Biochemist: The site on this Deinococcus Roadblock/LAMTOR2 domain-containing protein mixes greasy leucines with acidic and polar side chains, across a helix and nearby loops. How does a nanobody cover the grease without stranding the charges? Here are the sequences, numbered sequentially rather than by an antibody scheme.

Target: MQQIKGDRITSESQNYVSFDTGGLPLGIQKTLDAESVIISYDLRDYEGLYDQHREQILDLINSVALRHRQICFLIDRERLLICNKFYVSPETDALNLFTAQLQAIHDALLDYLTTVQEAPETAWLREARAAYLRQQPRPQA

Starting nanobody: QVQLVESGGALVQPGGSLRLSCAASGFISGILLMRWYRQAPGKEREWVAGMTYYNGETSYEDSVKGRFTISRDDARNTVYLQMNSLKPEDTAVYYCNVISLDGYWGQGTQVTVSS

The two are predicted to dock like this:
Amino acid sequence: MQQIKGDRITSESQNYVSFDTGGLPLGIQKTLDAESVIISYDLRDYEGLYDQHREQILDLINSVALRHRQICFLIDRERLLICNKFYVSPETDALNLFTAQLQAIHDALLDYLTTVQEAPETAWLREARAAYLRQQPRPQA
Amino acid sequence: QVQLVESGGALVQPGGSLRLSCAASGFISGILLMRWYRQAPGKEREWVAGMTYYNGETSYEDSVKGRFTISRDDARNTVYLQMNSLKPEDTAVYYCNVISLDGYWGQGTQVTVSS
Repeated sequence: MQQIKGDRITSESQNYVSFDTGGLPLGIQKTLDAESVIISYDLRDYEGLYDQHREQILDLINSVALRHRQICFLIDRERLLICNKFYVSPETDALNLFTAQLQAIHDALLDYLTTVQEAPETAWLREARAAYLRQQPRPQA
Repeated sequence: QVQLVESGGALVQPGGSLRLSCAASGFISGILLMRWYRQAPGKEREWVAGMTYYNGETSYEDSVKGRFTISRDDARNTVYLQMNSLKPEDTAVYYCNVISLDGYWGQGTQVTVSS
């Protein structure tokens, strides 16, 4: 397994390793056939919001995904998984391929976060998040 | 609650140099992008420079290329903007911004370039 520079391993099993990449959990999974690798980020972006805003959330995710067609954007209710899968053969320059895939997923994550935090067309999401947070019990004093 | 605090703004003469600093008051999880913006009186805020956290790639607005340099000191959790060959049109309030799981903005620091 290639070591990601500057990162710490936070979890490890036979086919799965997670890392702290600047405070974001990065998962790397080798598939059962050992011919592919999945790189993923798992975000809990829609807590308390999905059921009320399903169509808008799906439209938002699709719009970002269309800009990053090699990246899989999957939503399971409140969880957003941003991931890609790529194949490695004995003849593959594995380091260059892995580096390119890592760059692509980071570009997609950055585009997603910038869009949800700043774009005018996503203002509804920021308002909904603020309203949801105001309804939550306050943290201890 | 985490705050971004800019410092280093000052009055300088044309051709002078300044270094702005942006420090976080606490831990920011999941930093992806660090940016500098500026806003001159009566104008819209405009992007100046950015640095991708993951690989350190930098980018600059055309009018500051070659004169300004964004950098960081990870040990001090601080982002810098080195400004050289300053011109009167660089006069503005400069803001630091961080894109992470949450977005953060600083309060701004005034840079004035005048004879």

Structural biologist: We can weigh binder substitutions round by round, each against the best design so far. Every structure and every effect on binding is computed, not measured.

Biochemist: How does Ser29 to Leu, in CDR1, affect recognition of the target?

Structural biologist: Predicted recognition suffers badly. Ser29 hydrogen-bonds to the backbone of target Gly23, and with leucine the binder finds no reliable placement. Leucine is larger and has no hydroxyl, so this spot probably wants something small and polar.

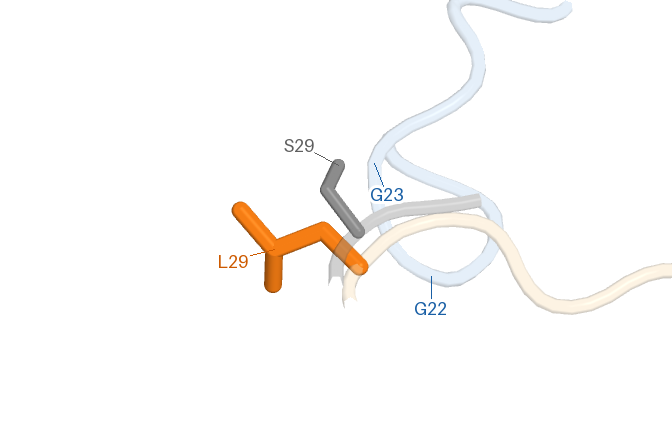
Ser29 to Leu beside target Gly22 and Gly23, with the old side chain gray, the new one orange and target residues blue. The close-ups each come from a single predicted structure, whose polar contacts are dashed; the discussion ignores those that don't recur across predictions.

Biochemist: True or false: Arg35 to Ala in CDR1, with Tyr54 to Phe in CDR2, makes a weaker binder.

Structural biologist: True, it is predicted to be much weaker. Arg35 forms a salt bridge with target Glu118, while Tyr54 rests against target Leu102, Gln103 and His106. The variant has no dependable pose. Losing the charge pair is a plausible cause, but the missing hydroxyl could matter too.

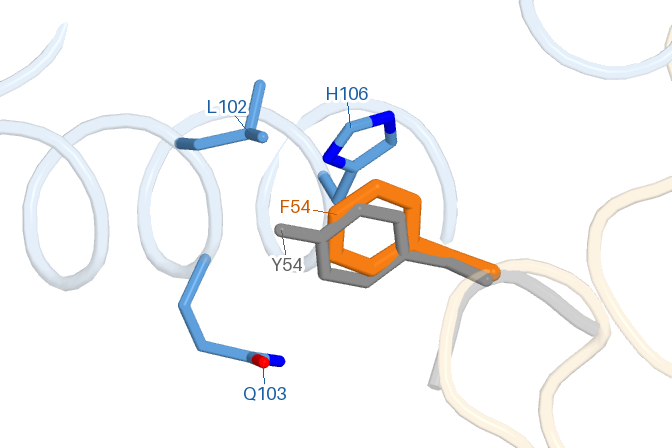
Tyr54 to Phe, overlaid on the earlier pose, near target Leu102, Gln103 and His106.

Biochemist: Does Thr52 to Lys, in CDR2, leave the target bound more firmly?

Structural biologist: Yes, far more firmly in the prediction. Threonine makes no consistent contact, whereas lysine lays its carbon chain on target Leu110 and pairs its charge with target Asp107. Binder Tyr54 also gains packing on both, and a hydrogen bond to that aspartate. Lysine seems to suit a place where grease adjoins an acid, and it carries forward.

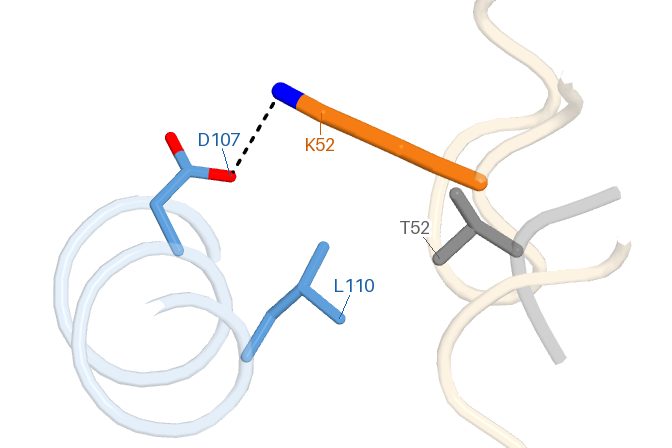
Thr52 to Lys with target Asp107 and Leu110.

Biochemist: Are Asn97 to Tyr and Asp102 to Tyr, both in CDR3, likely to hurt the interaction?

Structural biologist: Yes, the expected harm is large. Asn97 only grazes target Glu118; Tyr97 packs against it and hydrogen-bonds to target Gln117. Position 102 just brushes Gln117 either way. However, binder Ile99 leaves target Leu110, and binder Gly103 loses its backbone hydrogen bond to Gln117. The added bulk may unseat the loop.

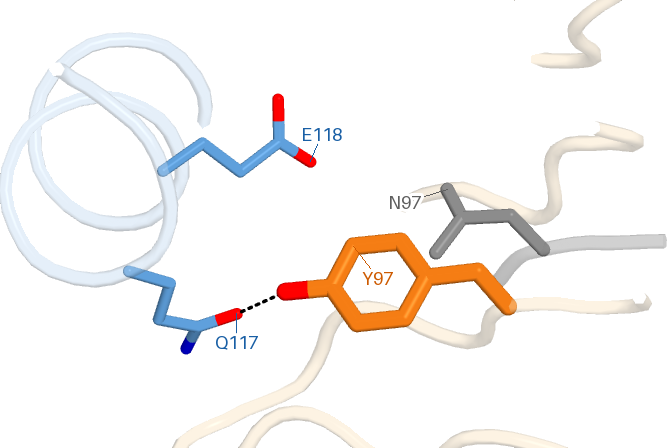
Asn97 to Tyr near target Gln117 and Glu118.

Biochemist: With Leu32 to Phe, in CDR1, would the binder lose its grip?

Structural biologist: Yes, the modelled grip loosens sharply. Leucine sits on target Leu109 and Leu110. The ring keeps Leu109 and reaches target Leu24, Tyr41 and Leu113, but gives up Leu110. The binder shifts, and its Tyr54, Asn55 and Ile99 each lose a contact. Apparently the ring fits only at its neighbours' expense.

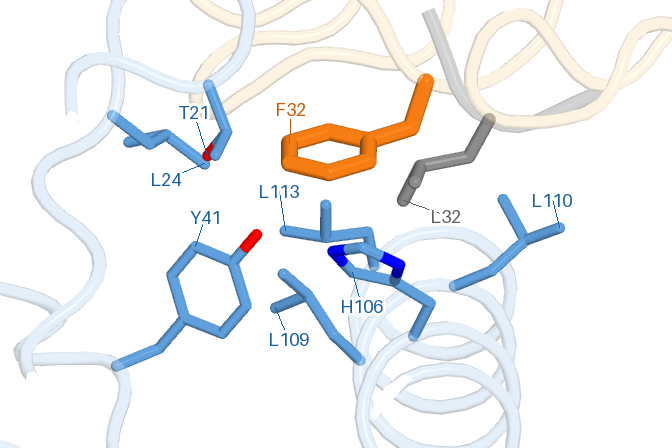
Leu32 to Phe among target Leu24, Tyr41, Leu109, Leu110 and Leu113.

Biochemist: What do Ser100 to Ala and Leu101 to Arg, in CDR3, do to recognition?

Structural biologist: Predicted recognition improves. Both positions keep their backbone hydrogen bonds to target Gln117. Leu101 packs on target Leu24 and Leu113; arginine keeps Leu24, hydrogen-bonds to the backbone of target Gly23 and forms a salt bridge with target Asp45. That plausibly outweighs the nearby positive charge of target Arg129 and a lost backbone bond from binder Gly30, though alanine may contribute. Both substitutions are kept.

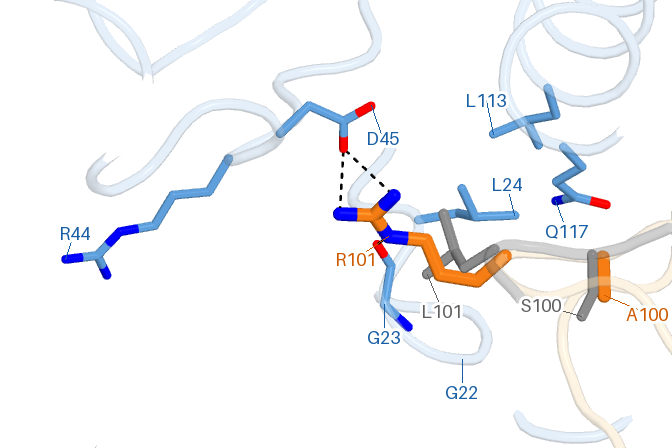
Leu101 to Arg and Ser100 to Ala, with target Gly23, Leu24, Asp45 and Gln117.

Biochemist: True or false: Phe27 to Tyr in CDR1, with Tyr54 to Leu, weakens binding.

Structural biologist: True, and greatly, by the prediction. Phe27 leans on target Lys5 and Gly6, while Tyr27 finds no stable partner. Tyr54 covers target His106, Asp107 and Leu110 and hydrogen-bonds to the aspartate; leucine retains only His106. Losing ring and hydroxyl looks costly, but the two substitutions cannot be separated.

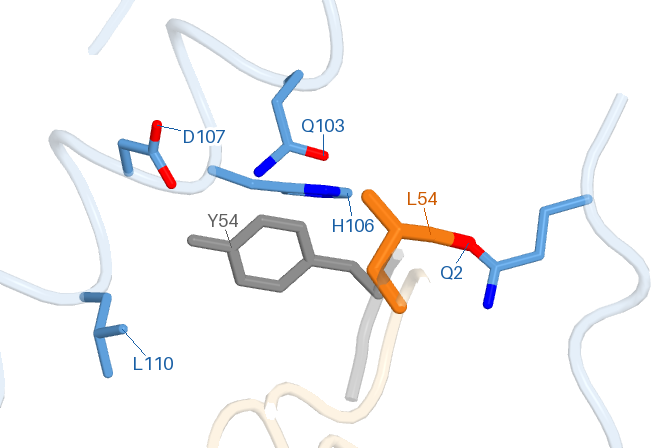
Tyr54 to Leu facing target His106, Asp107 and Leu110.

Biochemist: Is the target held more firmly with Ile99 to Leu and Arg101 to Leu, in CDR3?

Structural biologist: No, much less firmly, as computed. Position 99 moves from target Leu110 to target Leu113 and Thr114. Leu101 keeps the backbone bond to target Gln117 and packs on target leucines, but cannot pair with target Asp45. Either the altered packing or the lost charge could be responsible.

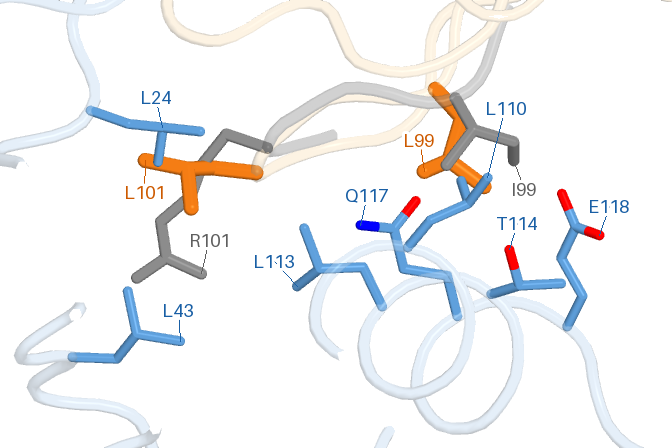
Arg101 to Leu and Ile99 to Leu, near target Leu24, Leu110, Leu113 and Thr114.

Biochemist: Should Arg35 to Tyr with Asn97 to Asp hurt the interaction?

Structural biologist: Yes, it is expected to hurt considerably. Tyr35 packs on target Gln117 and Glu118, replacing the salt bridge to Glu118 with a hydrogen bond. Asp97 loses asparagine's faint contact with that glutamate. The pose moves, and binder Lys52 parts from target Asp107. Removing a positive charge and adding a negative one probably suits this acidic spot poorly.

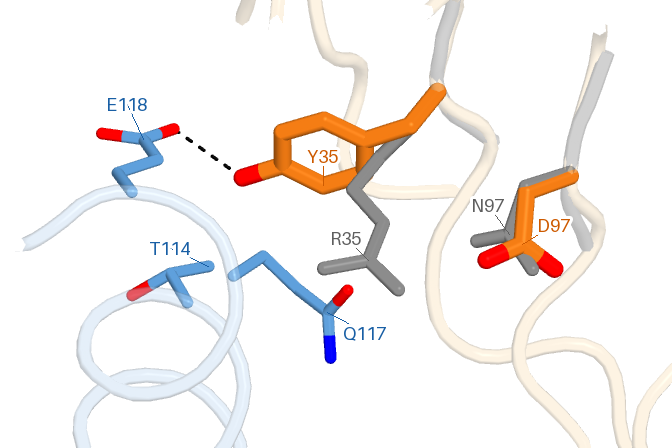
Arg35 to Tyr and Asn97 to Asp near target Gln117 and Glu118, with the old binder overlaid on the new pose.

Biochemist: Would the grip slacken with Ile99 to Ser?

Structural biologist: Yes, the predicted grip slackens drastically. Isoleucine packs against target Leu110, and with serine no convincing complex emerges. A small polar side chain presumably leaves that greasy surface poorly covered.

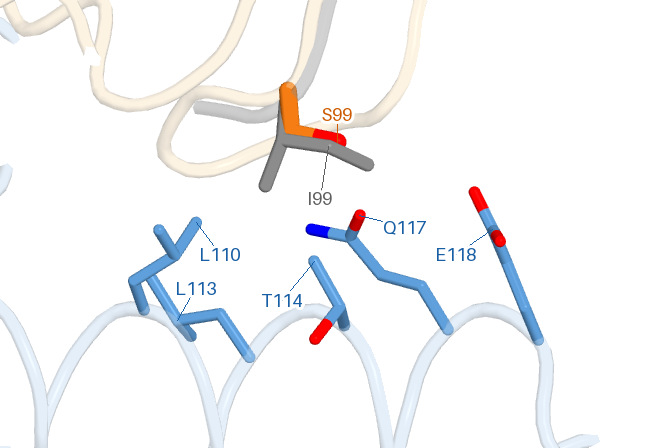
Ile99 to Ser near target Leu110, Leu113 and Thr114.

Biochemist: How does recognition respond to Phe27 to Ser, with Tyr53 to Met in CDR2?

Structural biologist: It improves in the prediction. Ser27 gives up the ring's packing on target Lys5 and Gly6 and merely skims target Gly22. Neither residue at 53 engages the target consistently. Binder Ser29 gains packing on target Thr21, while binder Arg101 loses its bond to target Gly23. These contacts don't explain the gain, but both substitutions join the best design so far.

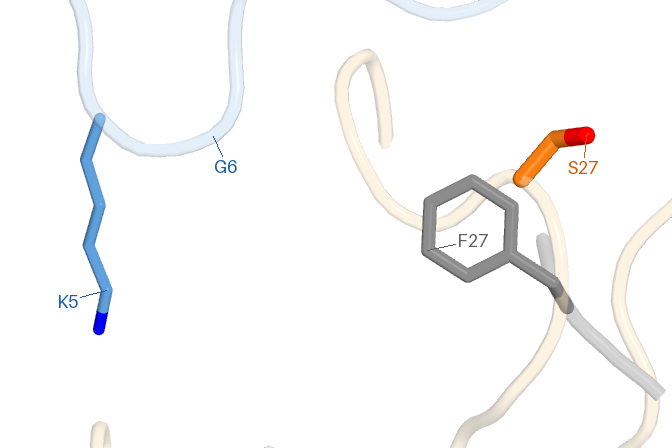
Phe27 to Ser beside target Lys5 and Gly6.

Biochemist: True or false: Ile99 to Thr with Gly103 to Gln, in CDR3, gives a weaker binder.

Structural biologist: False; predicted binding barely shifts. Threonine, branched close to the backbone like isoleucine, keeps target Leu110 and adds target Thr114. Gln103 trades glycine's backbone bond to target Gln117 for packing on target Glu118. Gains and losses may cancel, and the best design so far stands.

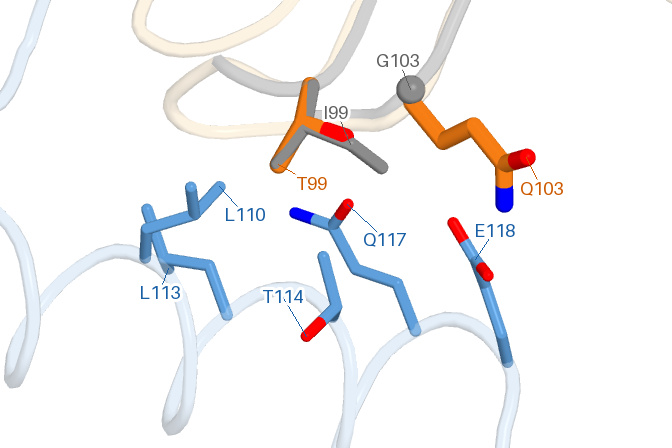
Ile99 to Thr and Gly103 to Gln, with target Leu110, Thr114, Gln117 and Glu118.

Biochemist: Do Ser27 to Asn and Arg35 to Tyr secure the target more firmly?

Structural biologist: No, the modelled hold is far weaker, with no trustworthy pose. Ser27 has only a glancing contact to lose, whereas Arg35 supplies the salt bridge to target Glu118. That makes the arginine the likelier cause, without proving it.

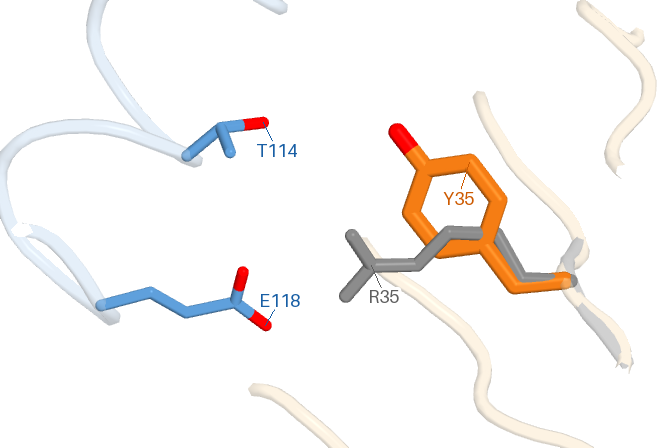
Arg35 to Tyr, overlaid on the earlier pose, near target Thr114 and Glu118.

Biochemist: Is Tyr54 to Met with Asn55 to Val, in CDR2, likely to hurt?

Structural biologist: Yes, the predicted interaction weakens. Methionine keeps target His106 but loses tyrosine's packing on target Asp107 and Leu110, along with the hydrogen bond. Asn55 rests on target Gln103, which valine hardly reaches. Both substitutions thin the contact with this helix, so either may contribute.

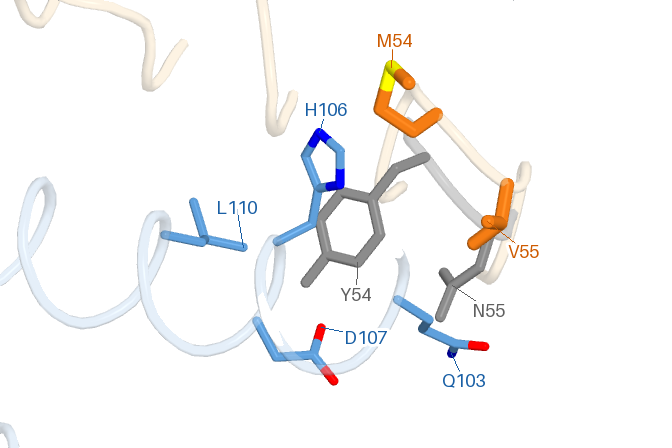
Tyr54 to Met and Asn55 to Val, along target Gln103, His106, Asp107 and Leu110.

Biochemist: Would a variant with Arg35 to Ile and Asn97 to Asp lose grip?

Structural biologist: Yes, much of it, in the prediction, and no reliable pose remains. Isoleucine cannot replace the salt bridge to target Glu118, and aspartate puts a like charge where Asn97 grazes that acid. Both plausibly work against the same target residue.

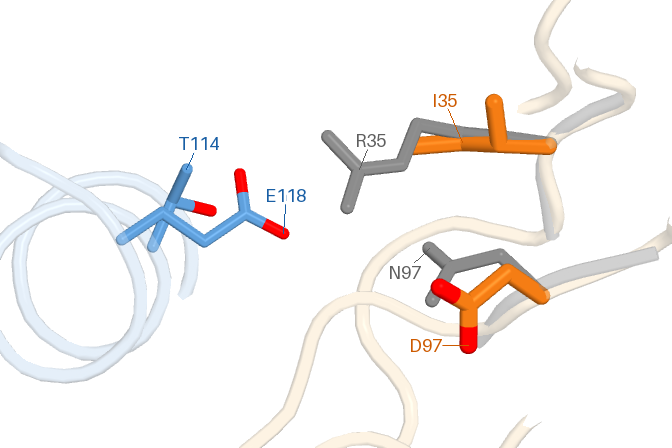
Arg35 to Ile and Asn97 to Asp, overlaid on the earlier pose, near target Thr114 and Glu118.

Biochemist: What happens to recognition with Gly30 to Leu, in CDR1, and Ile99 to Asn?

Structural biologist: Computed recognition falls steeply. Gly30 lightly brushes target Thr21, Gly22 and Leu24, while leucine packs on Thr21. Asn99 stays on target Leu110 and adds a hydrogen bond to target Gln117. The contacts don't account for the drop; the loop may need glycine's flexibility, or an amide may sit poorly against leucine.

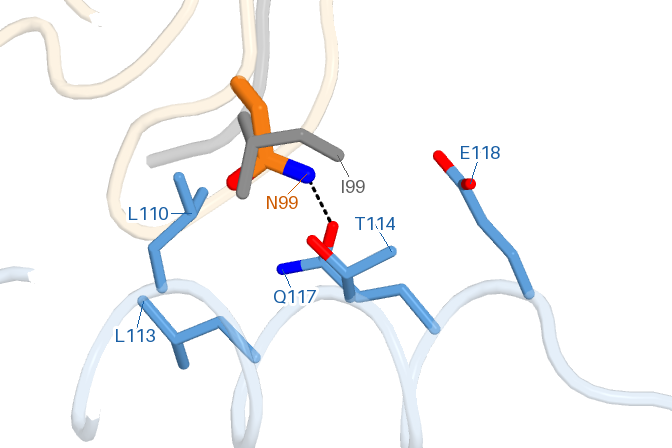
Ile99 to Asn with target Leu110 and Gln117.

Biochemist: True or false: Leu33 to Phe in CDR1, with Tyr54 to Phe, weakens binding.

Structural biologist: True, predicted binding is much weaker. Position 33 touches target Leu110 either way. Phe54, lacking the hydroxyl, leaves target Asp107 and Leu110 and lies on target Leu102, Gln103 and His106. Binder Leu32 also loses Leu110, and binder Ser29 loses its hold on the target loop. The missing hydroxyl, crowding at 33, or both could explain it.

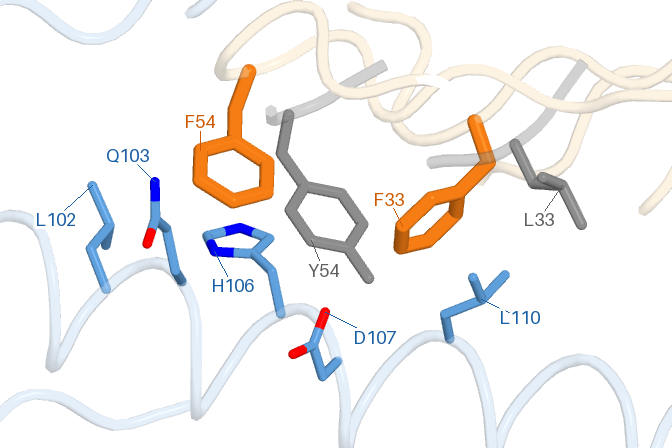
Tyr54 to Phe and Leu33 to Phe, near target Gln103, His106, Asp107 and Leu110.

Biochemist: Which design comes out best overall?

Structural biologist: The one combining Phe27 to Ser, Thr52 to Lys, Tyr53 to Met, Ser100 to Ala and Leu101 to Arg. It is predicted to bind far better than the start, with a confidently modelled interface.

Final nanobody: QVQLVESGGALVQPGGSLRLSCAASGSISGILLMRWYRQAPGKEREWVAGMKMYNGETSYEDSVKGRFTISRDDARNTVYLQMNSLKPEDTAVYYCNVIARDGYWGQGTQVTVSS

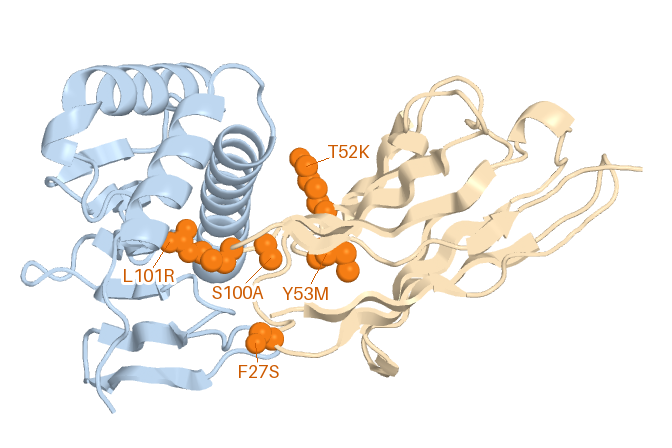
The whole final complex, with the target pale blue, the binder pale orange and side chains that differ from the start as orange spheres.

Biochemist: So what does this target want from a binder?

Structural biologist: The predictions favor a snug aliphatic centre ringed by positive charges. Binder Leu32, Leu33 and Ile99 cover target Leu110, and threonine at 99 is tolerated, at least alongside Gln103. Around them, binder Lys52 pairs with target Asp107, Arg35 with target Glu118, and Arg101 with target Asp45. Only the lysine's benefit is shown in isolation.

They also favor Tyr54, whose ring and hydroxyl both engage the helix, a small polar Ser29 against the target's glycine loop, and a CDR3 backbone free to hydrogen-bond to target Gln117. Avoid leucine at 29, phenylalanine at 32 and serine at 99. On the evidence of paired substitutions, be wary of replacing Arg35 or Tyr54, or putting an acid or a ring at 97. Extra contacts seem to offer little when they displace the ones that seat the binder.